# Fitting a nanobody to an archaeal DUF552 protein

The surface covered by this binder combines a helical face with neighbouring strands and a short loop. It belongs to a DUF552 domain-containing protein from a Candidatus Aenigmatarchaeota archaeon, and the binder is a 113-residue nanobody (VHH). All structures and binding outcomes here are computed predictions, not measurements.

Target sequence: MALRDFLPRKKEEVGEEEIKVIDEERVKEEEKIKIKIEKLVKSEDVDKIIRFARQMVVIVKTQELQKKDFGYMQTLIEKLKRNCKQNKIDIVGTQDGYLILAPSFVEIARE

Starting nanobody: DVQLVESGGGLVQPGGSLRLSCAASESIANFFGMAWYRQGPGEQRELVAVIVGLRSTYYADSVKGRFTISRDNAKNMVYLLMSNLRPEDTAVYYCNRGENGPWGQGTQVTVSS

The two are predicted to dock like this:
Amino acid sequence: MALRDFLPRKKEEVGEEEIKVIDEERVKEEEKIKIKIEKLVKSEDVDKIIRFARQMVVIVKTQELQKKDFGYMQTLIEKLKRNCKQNKIDIVGTQDGYLILAPSFVEIARE
Amino acid sequence: DVQLVESGGGLVQPGGSLRLSCAASESIANFFGMAWYRQGPGEQRELVAVIVGLRSTYYADSVKGRFTISRDNAKNMVYLLMSNLRPEDTAVYYCNRGENGPWGQGTQVTVSS
Repeated sequence: MALRDFLPRKKEEVGEEEIKVIDEERVKEEEKIKIKIEKLVKSEDVDKIIRFARQMVVIVKTQELQKKDFGYMQTLIEKLKRNCKQNKIDIVGTQDGYLILAPSFVEIARE
Repeated sequence: DVQLVESGGGLVQPGGSLRLSCAASESIANFFGMAWYRQGPGEQRELVAVIVGLRSTYYADSVKGRFTISRDNAKNMVYLLMSNLRPEDTAVYYCNRGENGPWGQGTQVTVSS
């Protein structure tokens, strides 16, 4: 599976001044958007995940708890959902059993 | 608040098949995971199958390869397709979101020769 490249390209500017050629068109090396992968196994993981998700995209693996303790997994997910709401973090579950958390400046597109 | 109603049980011969259904009173698209449990005579309730999302599934060893859990978010249904049934599968079957909230009445599956 390949993650999409989110590096934005510098858009072309339509400058009609002759000096625009001299003003260098820089292909800006973009600051990379961080994506962190975390496991959800215990209550302390919720706080850690929220701290990261304030500033970066976090992908959360739930597979360990799915097998070991499905009930506890649901309890932790509800705690995580409440914290996301309180911190303006968007959260969605994937069809393959991951959670994606995005900070307020990142939009998770839905259809 | 959310009601989950199991159906589709019945009497079946060994080797037979049944599809259990779990109907929800509100959208299950909001539920990250759903599970089927069963309780046989004189036994404790045991986890049978789990579905998280649409494709992340886990099964008890005793049913692996014979049972398939699935969900249809458009119909608000969770299913358990049971194949090659054995007398040991006789039980009341329940769906749940991880034991939070009350259990429904379940649906009886009886496998007898």

Residues are numbered sequentially along each chain, not by an antibody scheme. Each step makes one or more replacements in the parent, the best design so far. CDR1, CDR2 and CDR3 are the nanobody's binding loops.

## Step 1: F32W

Problem: Binder Phe32, in CDR1, lies against target Thr62, Ile77, Gly93, Gly97, Tyr98 and Leu99. Should F32W be prioritized when choosing binders to make?

Solution: Yes, predicted binding rises, and this variant becomes the parent. Trp32 keeps those contacts and adds a hydrogen bond to the backbone of target Thr94. Nearby, target Gln95 gains a hydrogen bond with the backbone of binder Leu54 and loses one with binder Arg55. Tryptophan probably suits this largely hydrophobic pocket because it offers a broader ring and an NH donor that phenylalanine lacks.

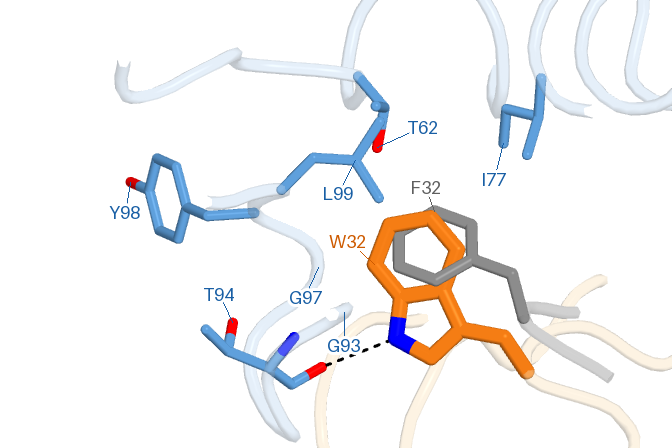
F32W, with the old side chain gray, the new one orange, and target residues including Ile77, Thr94 and Leu99 blue. In every panel, a dashed line is a polar contact in that particular model; the text follows the consensus of the predictions, so the two can differ.

## Step 2: V52I, L54N and S56E

Problem: In CDR2, binder Val52 touches target Gln66. Binder Leu54 rests on target Gln95 and bonds to it through the backbone, while binder Ser56 hydrogen-bonds to target Gln66 and touches Asp96. Briefly, what do V52I, L54N and S56E together do to binding?

Solution: They greatly impair predicted binding, so the parent stays. The model cannot place this variant reliably, leaving no new contacts to interpret. Glu56 might be repelled by target Asp96, but this step cannot assign blame to any one replacement.

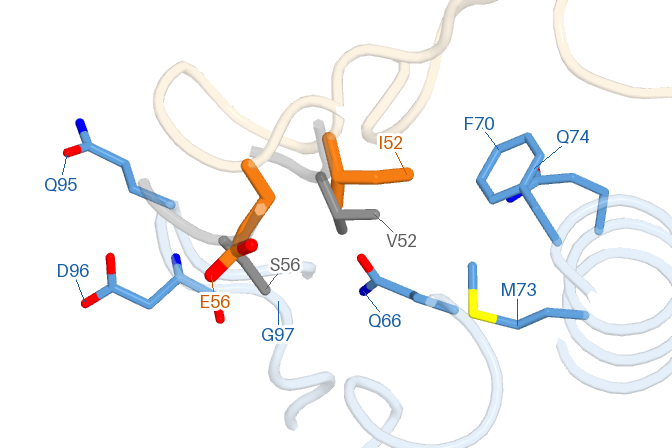
V52I and S56E, with target residues including Gln66, Phe70, Gln95 and Asp96.

## Step 3: V52I

Problem: Binder Val52 contacts target Gln66, and V52I alone enlarges it by one carbon. Is the variant a poorer binder than the parent, a better one or its equal?

Solution: It is predicted to be poorer and is set aside. Ile52 keeps the contact with target Gln66 and also reaches Phe70, Met73 and Gly97. The extra contacts may reflect crowding in a space that valine already fills well.

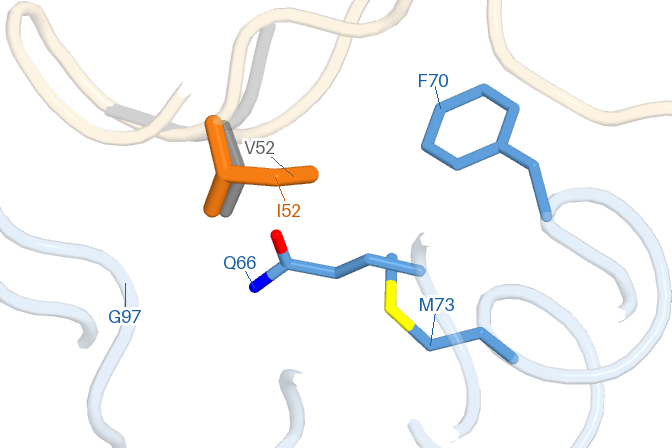
V52I beside target Gln66, Phe70, Met73 and Gly97.

## Step 4: E99D

Problem: Binder Glu99, in CDR3, makes no lasting contact with the target. What is the verdict on E99D?

Solution: The prediction is neutral, and the parent is kept. Asp99 also finds no stable partner. Shortening this side chain while keeping its charge probably changes little at the interface.

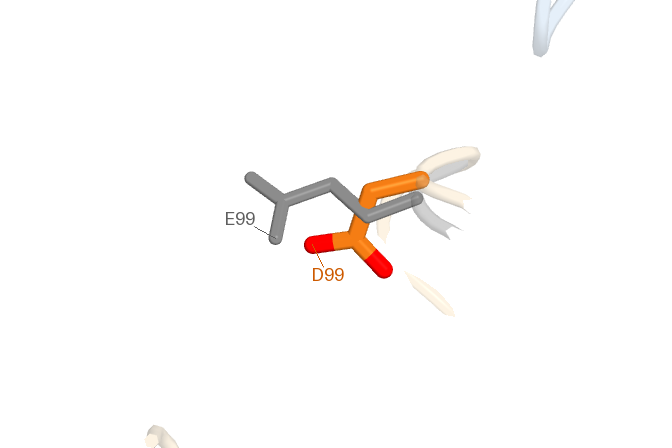
E99D, with no target residue near enough to draw.

## Step 5: Y59F

Problem: Binder Tyr59, in CDR2, does not consistently touch the target. Does Y59F belong under stronger binder, weaker binder or no change?

Solution: No change is predicted, so Tyr59 remains. Phe59 is equally uninvolved, which suggests that the lost hydroxyl does no work at the interface.

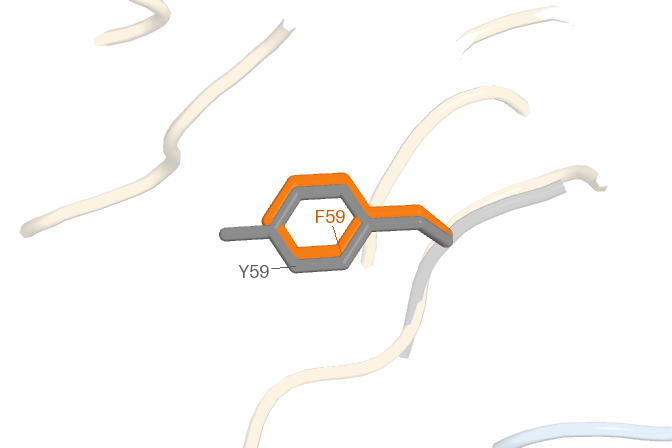
Y59F, with no target residue within drawing range.

## Step 6: Y58N, E99D and N100K

Problem: Binder Tyr58, in CDR2, leans on target Gln66 and Lys67, while binder Glu99 and Asn100 have no regular target partners. Does the combination of Y58N, E99D and N100K deserve priority?

Solution: Yes, modelled binding rises, and all three enter the parent. Asn58 still touches both target residues and adds a hydrogen bond to Gln66. Binder Asp99 just grazes target Gly71, as binder Lys100 does target Thr75. A small amide may suit the polar patch at position 58 better than a ring. However, only E99D has been tried alone, so the gain belongs to the group.

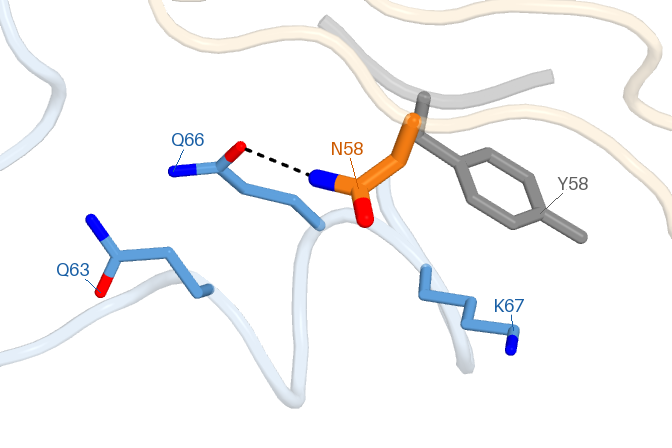
Y58N beside target Gln63, Gln66 and Lys67.

## Step 7: S56A

Problem: Binder Ser56 hydrogen-bonds to target Gln66 and sits against Asp96. In brief, how does S56A affect binding?

Solution: It has essentially no predicted effect, and serine stays. Ala56 loses the hydrogen bond but still touches target Asp96. That bond seems dispensable, perhaps because binder Asn58 also bonds to target Gln66.

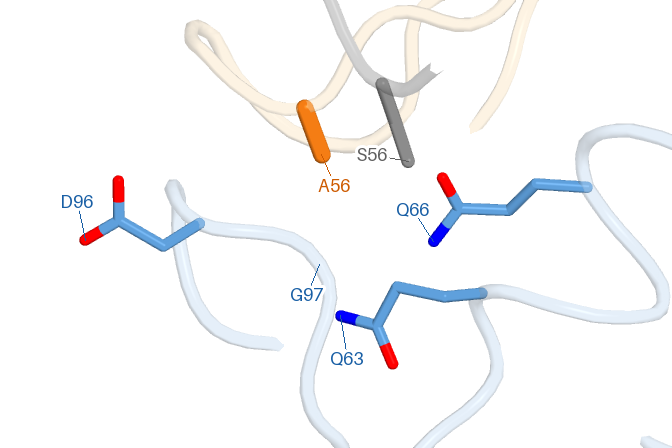
S56A with target Gln63, Gln66, Asp96 and Gly97.

## Step 8: S56N

Problem: S56N puts an amide in place of binder Ser56, the partner of target Gln66 and Asp96. Is this binder better than the parent, poorer or equivalent?

Solution: It is a poorer binder in the model and is dropped. Asn56 keeps the bond to target Gln66 and the contact with Asp96, and now meets Gly97 too. Since alanine is tolerated, the likely difficulty is added bulk against the target loop.

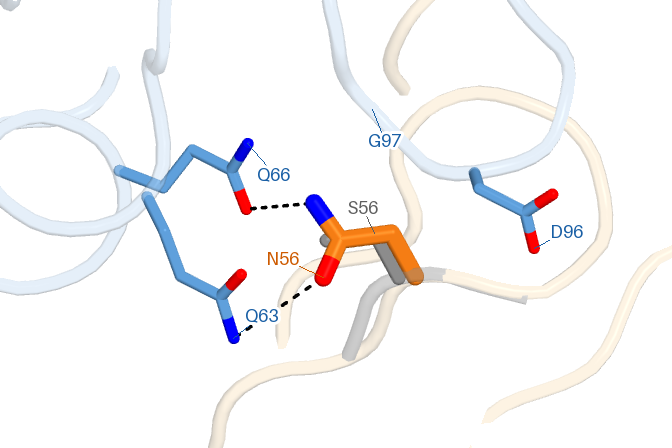
S56N with target Gln63, Gln66, Asp96 and Gly97.

## Step 9: V52I

Problem: Binder Val52 still touches target Gln66, but the parent now carries the replacements from step 6. What is the verdict on V52I in this setting?

Solution: It is predicted to be detrimental, so valine stays. Ile52 again contacts target Gln66, Phe70, Met73 and Gly97. The same result in two parents supports the inference that space here is limited.

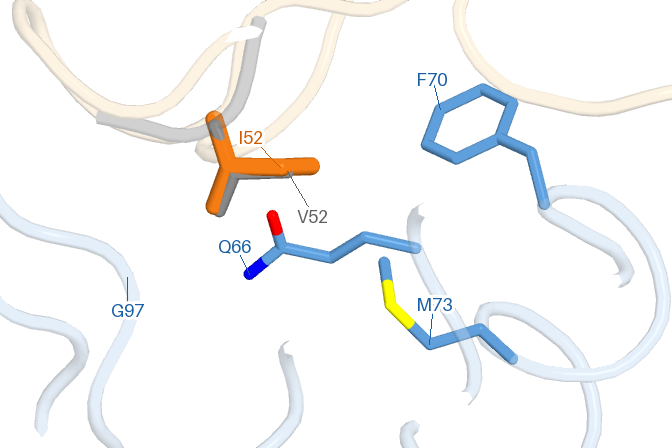
V52I among target Gln66, Phe70, Met73 and Gly97.

## Step 10: D99L

Problem: Binder Asp99 only brushes target Gly71. Which bin takes D99L: stronger binder, weaker binder or no change?

Solution: Computed binding shows no real change, and the parent stands. Leu99 settles against target Gln74 without evident benefit. Glutamate, aspartate and leucine fare alike, so this position probably lies at a tolerant edge of the interface.

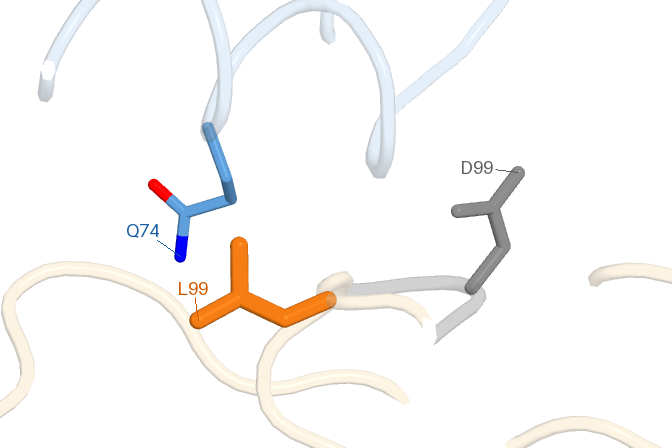
D99L near target Gln74, with the old binder laid onto the new pose.

## Step 11: G101L

Problem: Binder Gly101, in CDR3, has no persistent target contact. Should G101L move up the queue of binders to make?

Solution: Yes, binding is expected to rise, and this variant becomes the parent. Leu101 has no persistent contact either, and binder Arg97 loses its backbone hydrogen bond to target Gln74. The contacts therefore do not explain the gain. One possibility is that replacing a flexible glycine restricts the shape of CDR3.

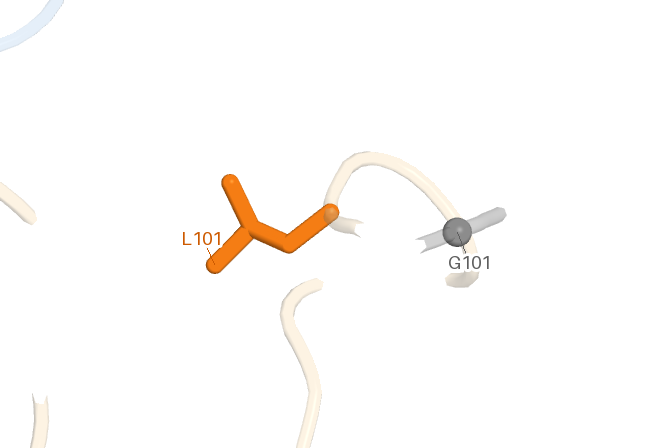
G101L, with the old binder laid onto the new pose and no target residue close enough to show.

## Step 12: V50F

Problem: Binder Val50, in CDR2, rests against target Phe70. In short, what does V50F mean for binding?

Solution: It severely impairs predicted binding and is discarded. Phe50 touches target Gln66 as well as Phe70, while binder Asn58 loses its hydrogen bond to that glutamine. The large ring probably intrudes on a snug arrangement, disturbing a neighbour's interaction.

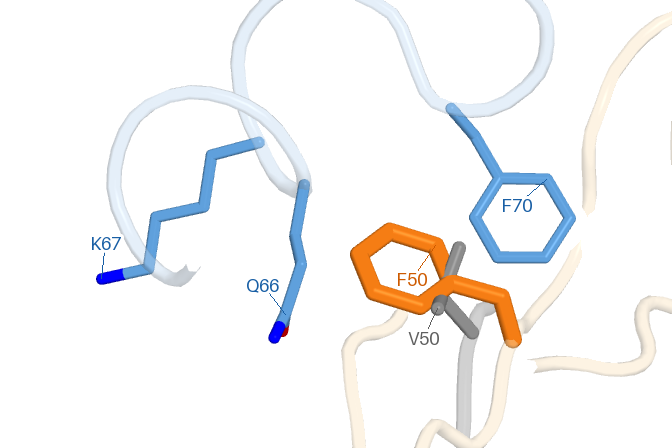
V50F beside target Gln66, Lys67 and Phe70.

## Step 13: N30S

Problem: Binder Asn30, in CDR1, has no stable partner on the target. Is N30S a poorer, equivalent or better binder compared with the parent?

Solution: It is predicted to be equivalent, and asparagine is retained. Ser30 forms no lasting contact either, so exchanging these small polar residues apparently matters little.

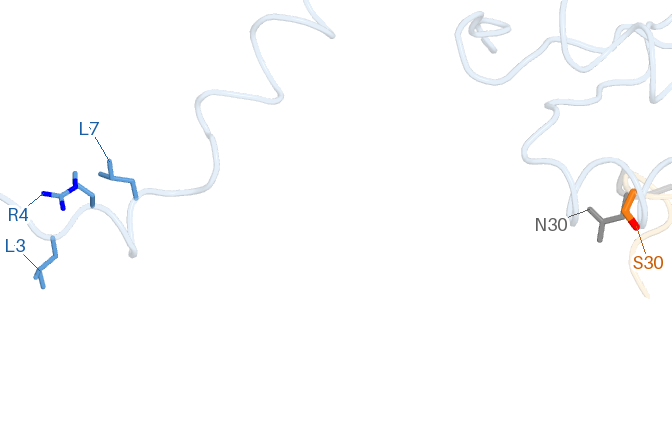
N30S with target Leu3, Arg4 and Leu7.

## Step 14: G98Y

Problem: Binder Gly98, in CDR3, makes only glancing contact with target Phe70 and Gly71. What is the verdict on G98Y?

Solution: It is strongly detrimental in the prediction, so glycine stays. Tyr98 hydrogen-bonds to the backbone of target Phe70, lies against Met73 and Gln74, and bonds to Gln74 through its own backbone.

The nanobody also shifts. Binder Asn30 now touches target Val92 and pairs backbones with Gly93. Binder Trp32 gains a hydrogen bond to target Thr62, but loses its bond to Thr94 and its packing with Gly93 and Tyr98 of the target. Making room for a ring against the helix probably pulls the tryptophan partly out of its seat.

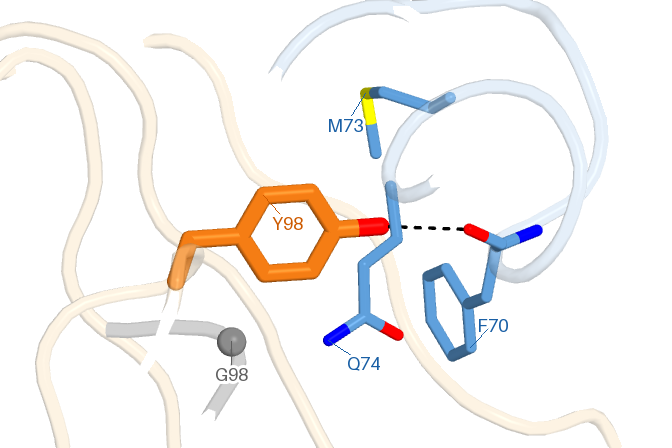
G98Y with target Phe70, Met73 and Gln74, the old binder laid onto the new pose.

## Step 15: R55T

Problem: Binder Arg55, in CDR2, shares a backbone-to-backbone hydrogen bond with target Gln95 and a salt bridge with Asp96. Is R55T best sorted as stronger, weaker or unchanged?

Solution: Predicted binding is about unchanged, and arginine remains. Thr55 loses the salt bridge, keeps the backbone pairing and adds a hydrogen bond to the backbone of target Gln95. One polar interaction may compensate for the other.

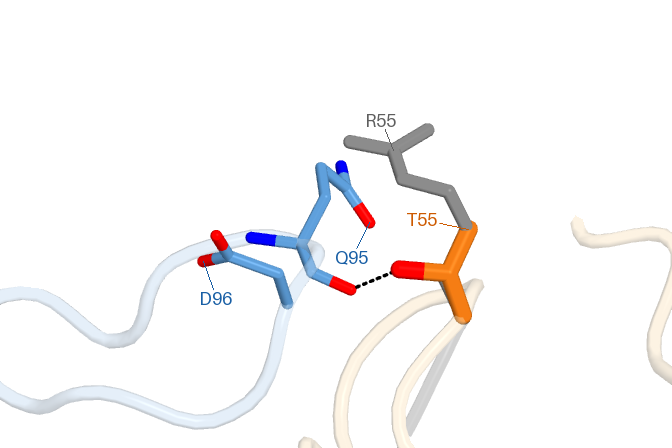
R55T beside target Gln95 and Asp96.

## Step 16: R55V

Problem: Binder Arg55 pairs with the backbone of target Gln95 and the charge of Asp96. Should R55V be a priority to make?

Solution: No, expected binding falls, and the parent is kept. Val55 preserves the backbone bond and touches target Asp96, but cannot form a salt bridge. Valine resembles threonine in shape yet lacks its hydroxyl, which suggests that this site rewards a polar side-chain interaction.

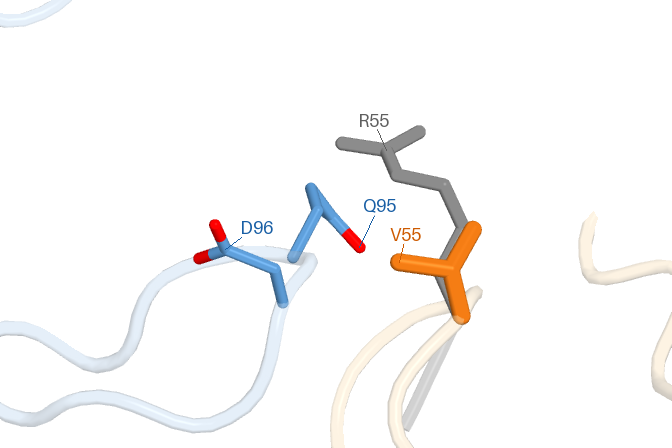
R55V beside target Gln95 and Asp96.

## Step 17: W32N

Problem: Binder Trp32 nestles among target Thr62, Ile77, Gly93, Gly97, Tyr98 and Leu99, and bonds to the Thr94 backbone. Briefly, what does W32N do to binding?

Solution: It sharply impairs modelled binding, so tryptophan stays. Asn32 gives up those contacts and instead hydrogen-bonds to target Gln74 and Glu78. Binder Phe31 now meets target Ile77 and Leu99. Neither change appears to make up for removing a large aromatic group from the pocket.

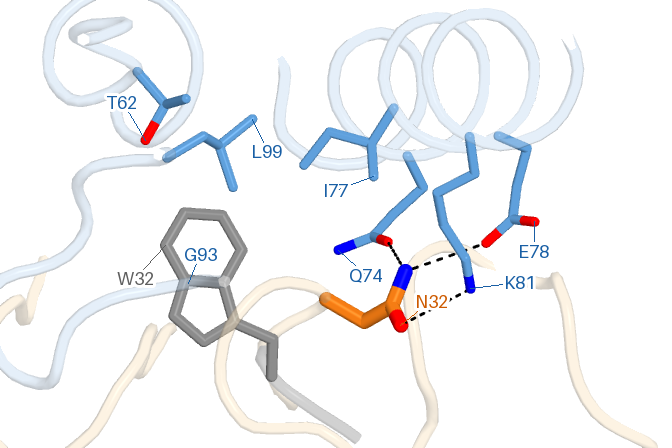
W32N with target residues including Gln74, Ile77, Glu78 and Leu99.

## The resulting design

The best design is the parent made in step 11, carrying F32W, Y58N, E99D, N100K and G101L. It is predicted to bind far better than the starting nanobody, and its interface is modelled with confidence.

Final nanobody: DVQLVESGGGLVQPGGSLRLSCAASESIANFWGMAWYRQGPGEQRELVAVIVGLRSTNYADSVKGRFTISRDNAKNMVYLLMSNLRPEDTAVYYCNRGDKLPWGQGTQVTVSS

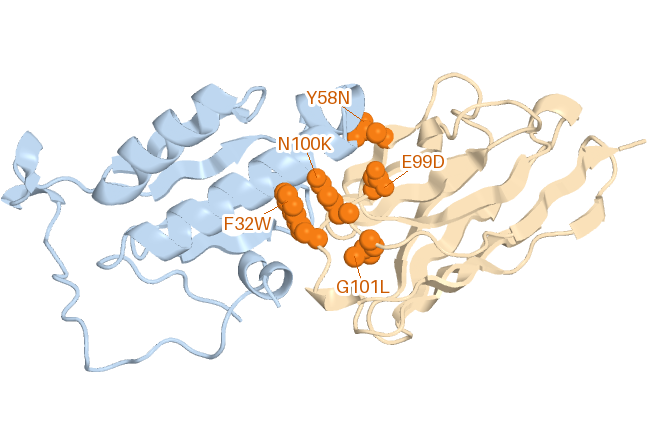
The whole final complex, with the target pale blue, the binder pale orange and side chains that differ from the start as orange spheres.

## What this target wants from a binder

The predictions favor a large aromatic residue at binder position 32, filling the pocket around target Ile77 and Leu99. Tryptophan, which also bonds to the backbone of target Thr94, is the best of those tried.

In CDR2, they favor compact side chains: valines at 50 and 52 against target Phe70 and Gln66, and serine or alanine at 56. Binder positions 54 and 55 hold target Gln95 through their backbones, and 55 does best with a polar side chain such as arginine or threonine.

In the final model, binder Asn58 hydrogen-bonds to target Gln66 and binder Lys100 to target Thr75, although their predicted benefit is known only within a combined replacement. Binder Gly33, Ala35 and Arg97 engage target Gln74, Phe70 and Glu78, respectively, but remain untested. Leucine is favored at binder position 101 without a steady contact, while 30, 59 and 99 tolerate the replacements tried.

The predictions argue against added bulk at binder positions 50, 52, 56 and 98, valine at 55, and a small polar residue at 32. Each of these replacements creates new contacts yet lowers predicted binding, so a new contact should be weighed against what it displaces.